Student: The target is the ribonuclease P protein component from Thermodesulfobium.

Target sequence: MIHKSALISNSKEILRVFNSKKREGHYVNIFYRPSLYSRVCVIVSKKVSKSSVKRNYMKRFIKSFFIMDFLYNTDRRNFFDIIILVKKPFCKTNKGEVYQELKRLCKDL

Starting nanobody: QVQLVESGGGLVQAGGSLRLSCAASGFTYRVWRMEWYRQAPGKEREGLAFINSRGHGTRYADSVKGRFTISRDNAKNTVYLQMNSLKPEDTAVYYCNVDEIDEYFEVDEYWGQGTQVTVSA

Computed backbone of the complex, before any changes:
Amino acid sequence: MIHKSALISNSKEILRVFNSKKREGHYVNIFYRPSLYSRVCVIVSKKVSKSSVKRNYMKRFIKSFFIMDFLYNTDRRNFFDIIILVKKPFCKTNKGEVYQELKRLCKDL
Amino acid sequence: QVQLVESGGGLVQAGGSLRLSCAASGFTYRVWRMEWYRQAPGKEREGLAFINSRGHGTRYADSVKGRFTISRDNAKNTVYLQMNSLKPEDTAVYYCNVDEIDEYFEVDEYWGQGTQVTVSA
Repeated sequence: MIHKSALISNSKEILRVFNSKKREGHYVNIFYRPSLYSRVCVIVSKKVSKSSVKRNYMKRFIKSFFIMDFLYNTDRRNFFDIIILVKKPFCKTNKGEVYQELKRLCKDL
Repeated sequence: QVQLVESGGGLVQAGGSLRLSCAASGFTYRVWRMEWYRQAPGKEREGLAFINSRGHGTRYADSVKGRFTISRDNAKNTVYLQMNSLKPEDTAVYYCNVDEIDEYFEVDEYWGQGTQVTVSA
């Protein structure tokens, strides 16, 4: 369970991050902006999957990555507000590819 | 239906200039961002320049900083990429990319078909 303080809290802040830097992947895109501490907004639209169960699975997987790589990763020196947009569906069989993609997209942040 | 049409590509000699245009139409919402990308054969697609929906937030990749300028004409819903001091390594297909965000924070991504830029030595 991710703490509320690690979630981007309002629409104005979400739009500010949306208008910032972007990195493109196959399954996900990230949008990110320097911040005092790291926060996340995970977006999985109904266009990616009409199943709320599948969308919630993808959101939880992405949030778990964020917790481990941004919140608990003591090697990080810079902090960001991040939007992680899922643009293609994934499940248990290919989540490893999504994990590696997220690691690559967030390298050097 | 969102449509992105790139134009302005072509053949140019090294040191020359080109201006690319990306005409956007069919957006339902007014909040969007636009970015130019390029892809040379056998290479990964590279992000080059970004402009936000208000036209004053811009960023450039190090490989094009100081040579390329992104700009926007809000009345025409058109984004431009002015490319100066072109080099042979700038040879690629150039793509316009748009992300649109709605009032429910759903984000959709759109790509144009691309326009070829070829820079001869």

Every complex here is a computer model, and every binding outcome is a prediction rather than a measurement.

The first edit is Glu106Gln, numbering straight along each chain. This CDR3 glutamate grazes the target's Ser45 and Lys46. Is the variant an improvement?

Tutor: Yes, a predicted improvement, and it becomes the working design. Gln106 packs against Lys46, and the binder's Arg59 gains a hydrogen bond to the target's Ser20 backbone. Why losing a negative charge beside a lysine should help is unclear.

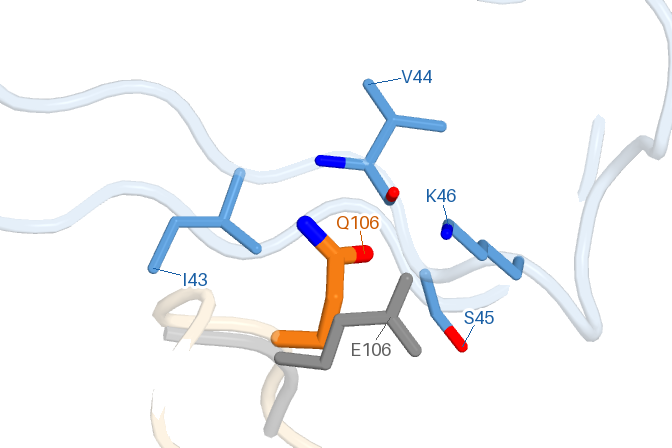
Glu106Gln near target Ser45 and Lys46, with the old side chain gray, the new one orange and target residues blue. These views use one predicted model apiece and draw its polar contacts as dashes; the text counts only contacts that most of the models share.

Student: In CDR3, Asp99 lies against the target's Phe18 and Phe31 and forms a salt bridge with Lys22. Is Asp99Arg a stronger binder than the working design?

Tutor: No, it is predicted to be far weaker, with no reliable binding pose. Arginine probably replaces attraction to Lys22 with repulsion, while adding bulk.

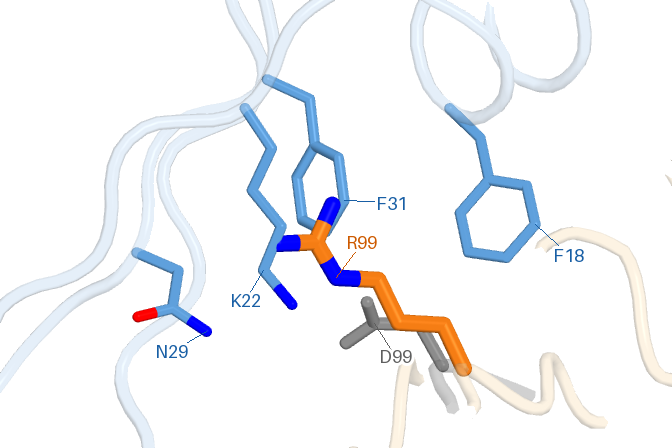
Asp99Arg laid onto the earlier design's pose, with target Phe18, Lys22, Asn29 and Phe31.

Student: Tyr110 in CDR3 only brushes the target's Lys47. Is Tyr110Phe tolerated without loss of affinity?

Tutor: No, predicted affinity drops, so tyrosine stays. Phe110 still brushes Lys47, and the binder's Ser53 even gains hydrogen bonds to the target's Asn19. The missing hydroxyl may matter, but these contacts don't explain the loss.

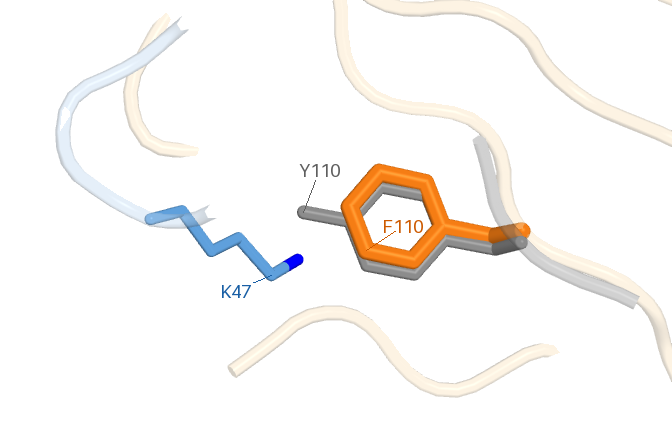
Tyr110Phe beside target Lys47.

Student: Its neighbor Glu109 forms salt bridges with the target's Lys22 and Lys87 and a hydrogen bond with Asn29, though it sits near the like-charged Glu24. What happens with Glu109Ala?

Tutor: Binding likely falls sharply, and the complex cannot be modeled with confidence. Alanine can make none of those polar bonds, which apparently outweigh any repulsion from Glu24.

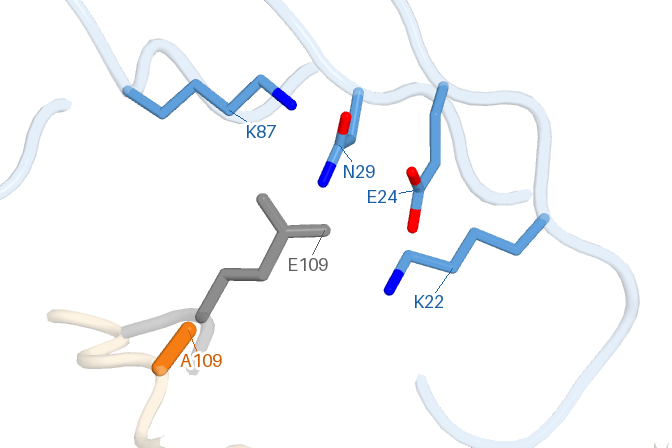
Glu109Ala with target Lys22, Glu24, Asn29 and Lys87.

Student: In CDR2, Asn52 rests against the target's Asn19. Is Asn52Val an improvement?

Tutor: No, it is predicted to be a large step backward, without a dependable pose. Valine branches close to the backbone, so it may crowd this spot or distort the loop.

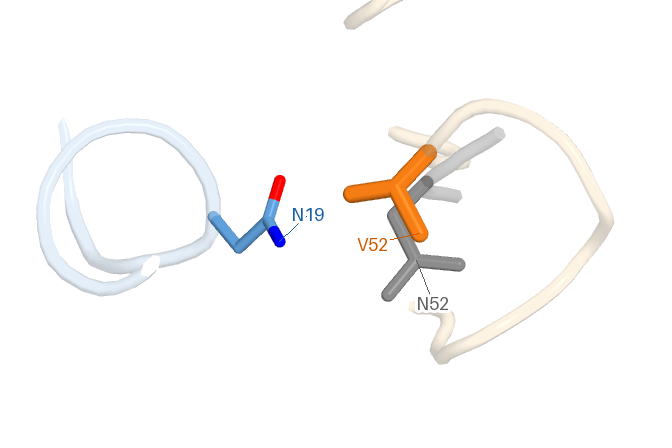
Asn52Val beside target Asn19.

Student: Next, Asn97Leu, Ile101Phe and Tyr110His come together in CDR3. Asn97 hydrogen-bonds to the target's Lys22, Ile101 packs against Leu15 and Phe18, and Tyr110 skims Lys47. Is this a stronger binder?

Tutor: No, it is expected to be much weaker, and its placement is uncertain. Leucine cannot keep the hydrogen bond, and phenylalanine may be too bulky, but no single edit can be blamed.

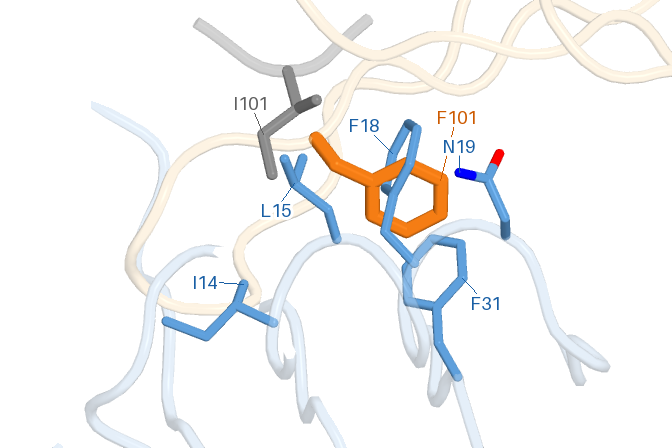
Ile101Phe laid onto the earlier design's pose, with target Ile14, Leu15, Phe18, Asn19 and Phe31.

Student: Phe50 in CDR2 packs against the target's Asn19. Is Phe50Met tolerated?

Tutor: Yes, with predicted affinity about unchanged, so the working design keeps phenylalanine. Met50 makes only slight contact with Asn19, while the binder's Glu35 gains a salt bridge to the target's Lys22. The ring seems dispensable, though that bridge may compensate.

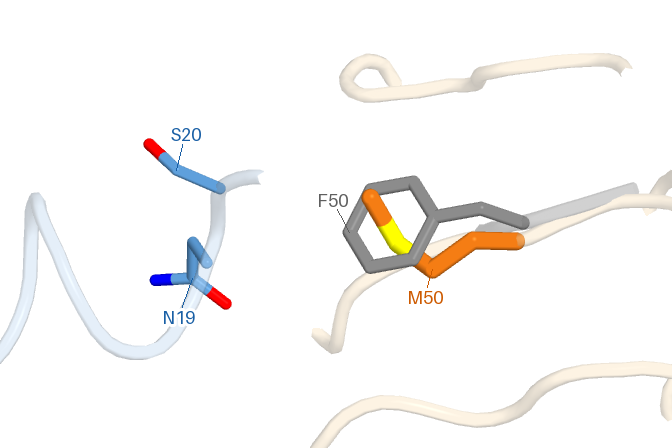
Phe50Met with target Asn19 and Ser20.

Student: Now Glu100Ala, Phe105Leu and Val107Leu, all in CDR3. Glu100 grazes the target's Phe18, Phe105 lies against Ser11, Ile14 and Leu15, and Val107 against Phe18, Ile43 and Leu85. What happens to binding?

Tutor: It likely goes up, and all three edits enter the working design. Ala100 still grazes Phe18, Leu105 packs only against Ile14, and Leu107 adds Phe31 to valine's contacts. Elsewhere, the binder's Glu35 pairs with the target's Lys22, and the binder's Ser53 hydrogen-bonds to Asn19. The longer side chain at 107 may fill the hydrophobic patch better, but the gain belongs to the group.

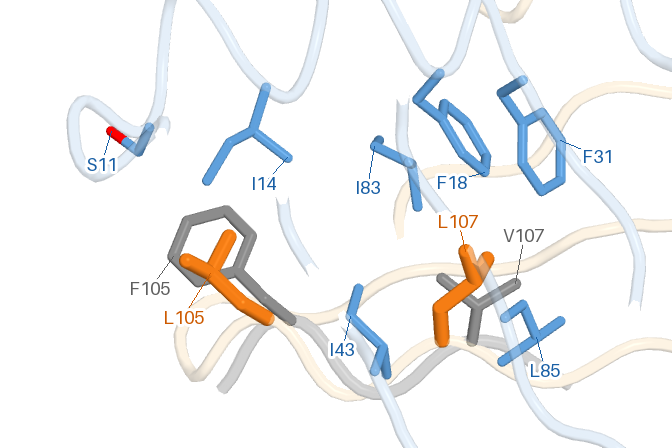
Val107Leu and Phe105Leu among target Ser11, Ile14, Phe18, Phe31, Ile43, Ile83 and Leu85.

Student: Back to Asn52, which rests against the target's Asn19. Is Asn52Gly an improvement?

Tutor: Yes, a predicted improvement, and it is carried forward. Gly52 hardly contacts Asn19, but the binder's His56 now packs against that residue, while Arg59 hydrogen-bonds to its backbone and leans on the target's Ser20. The Glu35 salt bridge disappears. Glycine's small size or flexibility may let the loop settle closer, which would also fit the valine result.

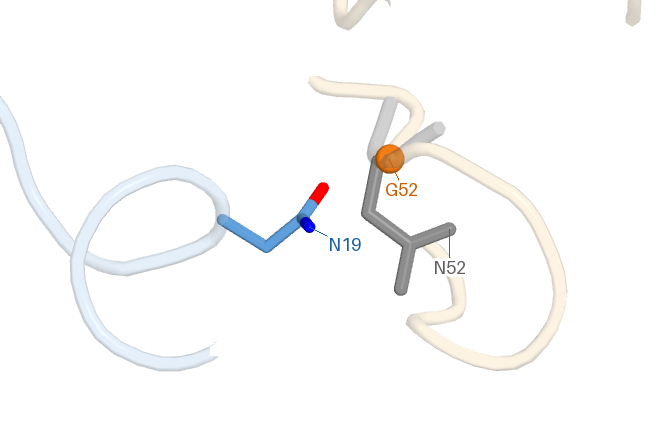
Asn52Gly beside target Asn19.

Student: The binder's Ala100 has just a light contact with the target's Phe18. Is Ala100Gly a stronger binder?

Tutor: No, the two are predicted to be equivalent, and alanine stays. Gly100 keeps the light contact, and framework Tyr37 now packs against the target's Glu24. The methyl group seems to contribute little.

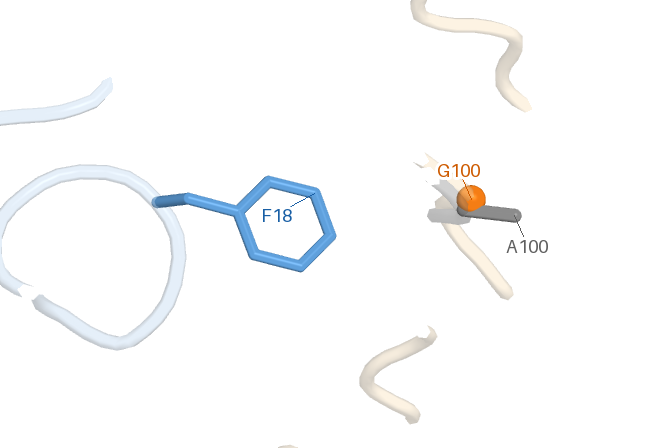
Ala100Gly beside target Phe18.

Student: Asp99 still pairs with the target's Lys22 and lies against Phe18 and Phe31. Is Asp99Phe tolerated?

Tutor: No, much of the predicted affinity is lost, and no trustworthy pose emerges. A ring might seem to suit those aromatic neighbors, but like arginine it adds bulk and gives up the salt bridge. The site appears to need a small, acidic residue.

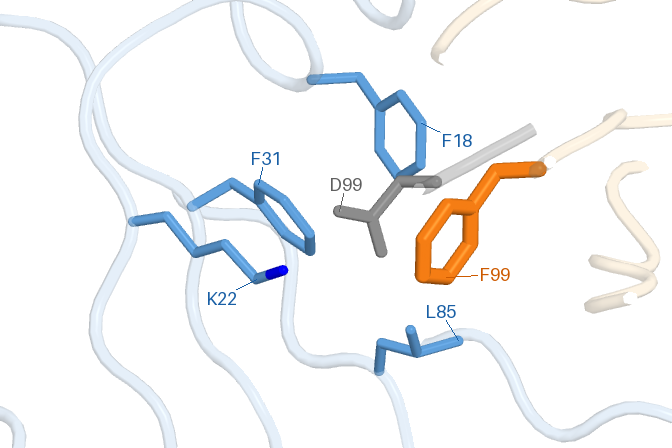
Asp99Phe with target Phe18, Lys22, Phe31 and Leu85.

Student: Ala100Glu, Gln106Glu and Leu107Val restore three starting residues. Ala100 brushes the target's Phe18, Gln106 skims Val44, Ser45 and Lys46, and Leu107 packs against Phe18, Phe31, Ile43 and Leu85. What happens to binding?

Tutor: It likely goes down a long way, so the working design stands. Glu100 still brushes Phe18, Glu106 packs against Lys46, and Val107 no longer reaches Phe31. That lost contact and the added charges may both cost something, but they can't be separated here. Since glutamate also packs against Lys46, that contact alone is unlikely to explain glutamine's earlier advantage.

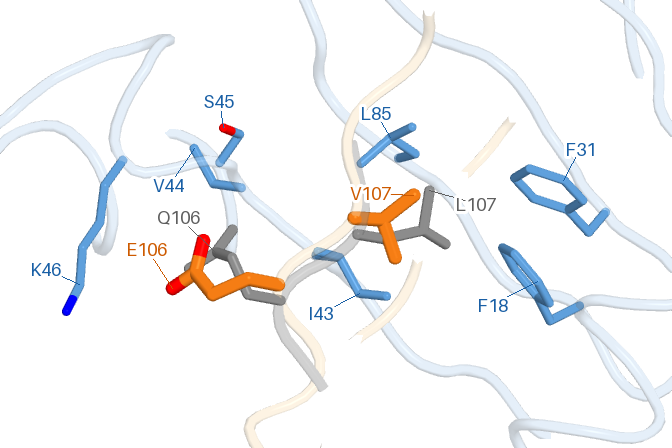
Leu107Val and Gln106Glu with target Phe18, Phe31, Ile43, Val44, Ser45, Lys46 and Leu85.

Student: Next are Val31Leu, Asn97Val and Glu109Leu. Val31 in CDR1 grazes the target's Leu15 and Phe18, Asn97 hydrogen-bonds to Lys22, and Glu109 bonds to Lys22, Lys87 and Asn29. Is this an improvement?

Tutor: No, the prediction is a big step backward, with no convincing pose. Two polar partners of Lys22 become hydrophobic at once. Given the alanine result, losing Glu109 could be enough, though this design doesn't isolate it.

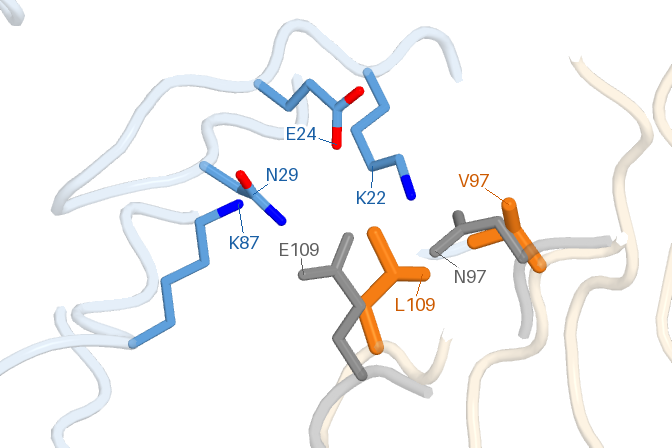
Glu109Leu and Asn97Val laid onto the earlier design's pose, with target Lys22, Glu24, Asn29 and Lys87.

Student: Ser53 in CDR2 hydrogen-bonds to the target's Asn19 through both backbone and side chain. Is Ser53Leu a stronger binder?

Tutor: No, it is predicted to be far weaker. Leu53 keeps the backbone bond and packs against Asn19, but has no hydroxyl to offer. The binder's Arg59 also loses its bond to the Asn19 backbone, although the Glu35 salt bridge returns. Packing seems a poor substitute for hydrogen bonds here.

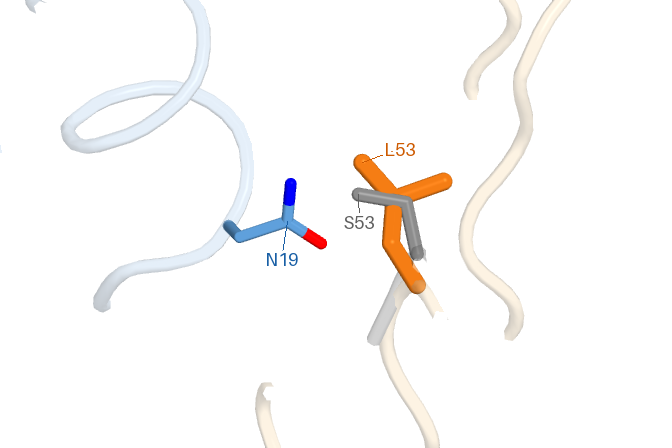
Ser53Leu beside target Asn19.

Student: What about Glu109Met, replacing the glutamate that bonds to the target's Lys22, Lys87 and Asn29? Is it tolerated?

Tutor: No, predicted affinity falls steeply. Met109 merely packs against Lys87, and the binder's Asp108 loses a hydrogen bond to the target's Ser45. Methionine supplies length without charge, so the carboxylate is probably what counts.

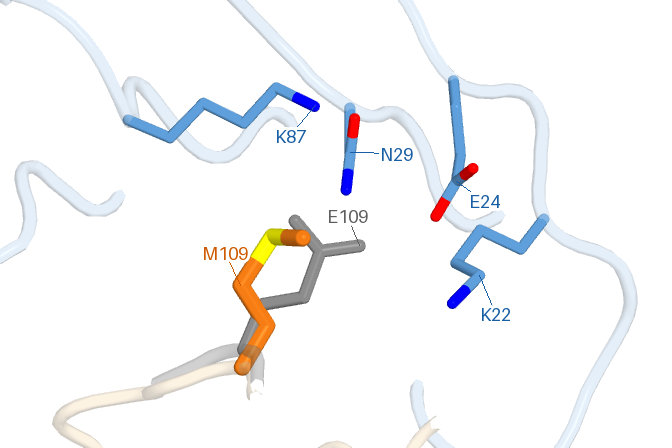
Glu109Met with target Lys22, Glu24, Asn29 and Lys87.

Student: And Ala100Asp, where alanine lightly touches the target's Phe18? What happens to binding?

Tutor: It likely goes down, so alanine stays. Asp100 makes the same light contact, which doesn't explain the drop. An unpaired charge may be costly here, consistent with the tolerance for glycine and the poorer showing of the design that restores glutamate.

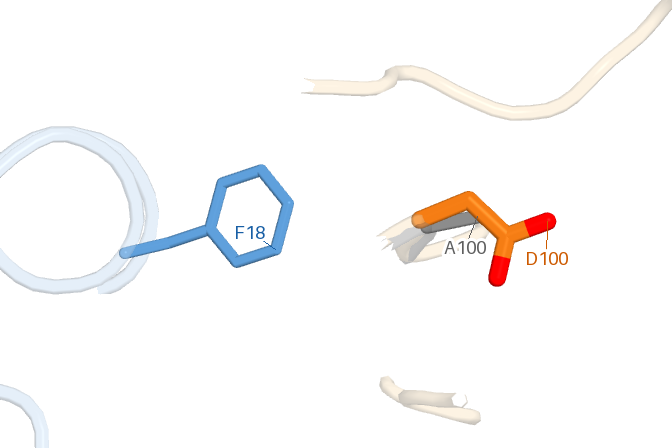
Ala100Asp beside target Phe18.

Student: Which design is best overall?

Tutor: The one carrying Asn52Gly, Glu100Ala, Phe105Leu, Glu106Gln and Val107Leu. It is predicted to bind far better than the starting nanobody, with a confidently modeled interface.

Final sequence: QVQLVESGGGLVQAGGSLRLSCAASGFTYRVWRMEWYRQAPGKEREGLAFIGSRGHGTRYADSVKGRFTISRDNAKNTVYLQMNSLKPEDTAVYYCNVDAIDEYLQLDEYWGQGTQVTVSA

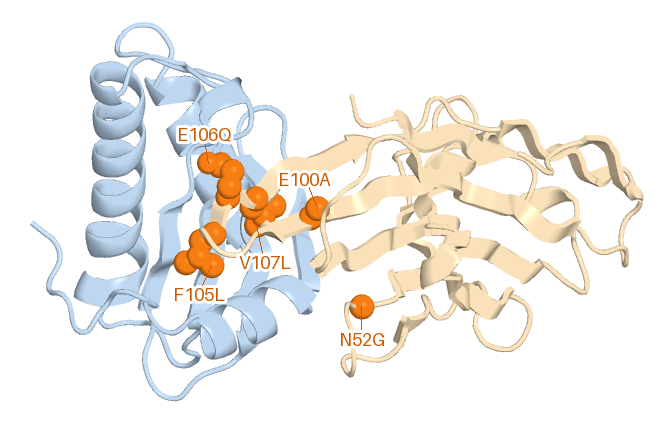
The whole final complex, with the target pale blue, the binder pale orange and side chains that differ from the start as orange spheres.

Student: So what does this target want from a binder?

Tutor: The predictions favor acidic residues placed against its lysines. The binder's Asp99 and Glu109 both pair with the target's Lys22, and Glu109 also reaches Lys87 and Asn29. Asn97 adds a hydrogen bond to Lys22. In the final model, the binder's Asp108 and Tyr110 bond to the target's Lys47, which may explain the preference for tyrosine's hydroxyl.

They also favor aliphatic side chains on the hydrophobic patch. The binder's Leu107 covers the target's Phe18, Phe31, Ile43 and Leu85, while Ile101 meets Phe18 and Leu105 meets Ile14, though none of these positions is tested alone. Around the target's Phe18, Asn19 and Ser20, they favor hydrogen bonds from the binder's Arg33, Ser53 and Arg59, with glycine at 52. Position 50 accepts phenylalanine or methionine.

They weigh against bulky replacements for Asp99, uncharged ones for Glu109, valine at 52 and leucine at 53. And although the target is rich in lysine, acid doesn't help everywhere: the models prefer a small neutral residue at 100 and glutamine at 106.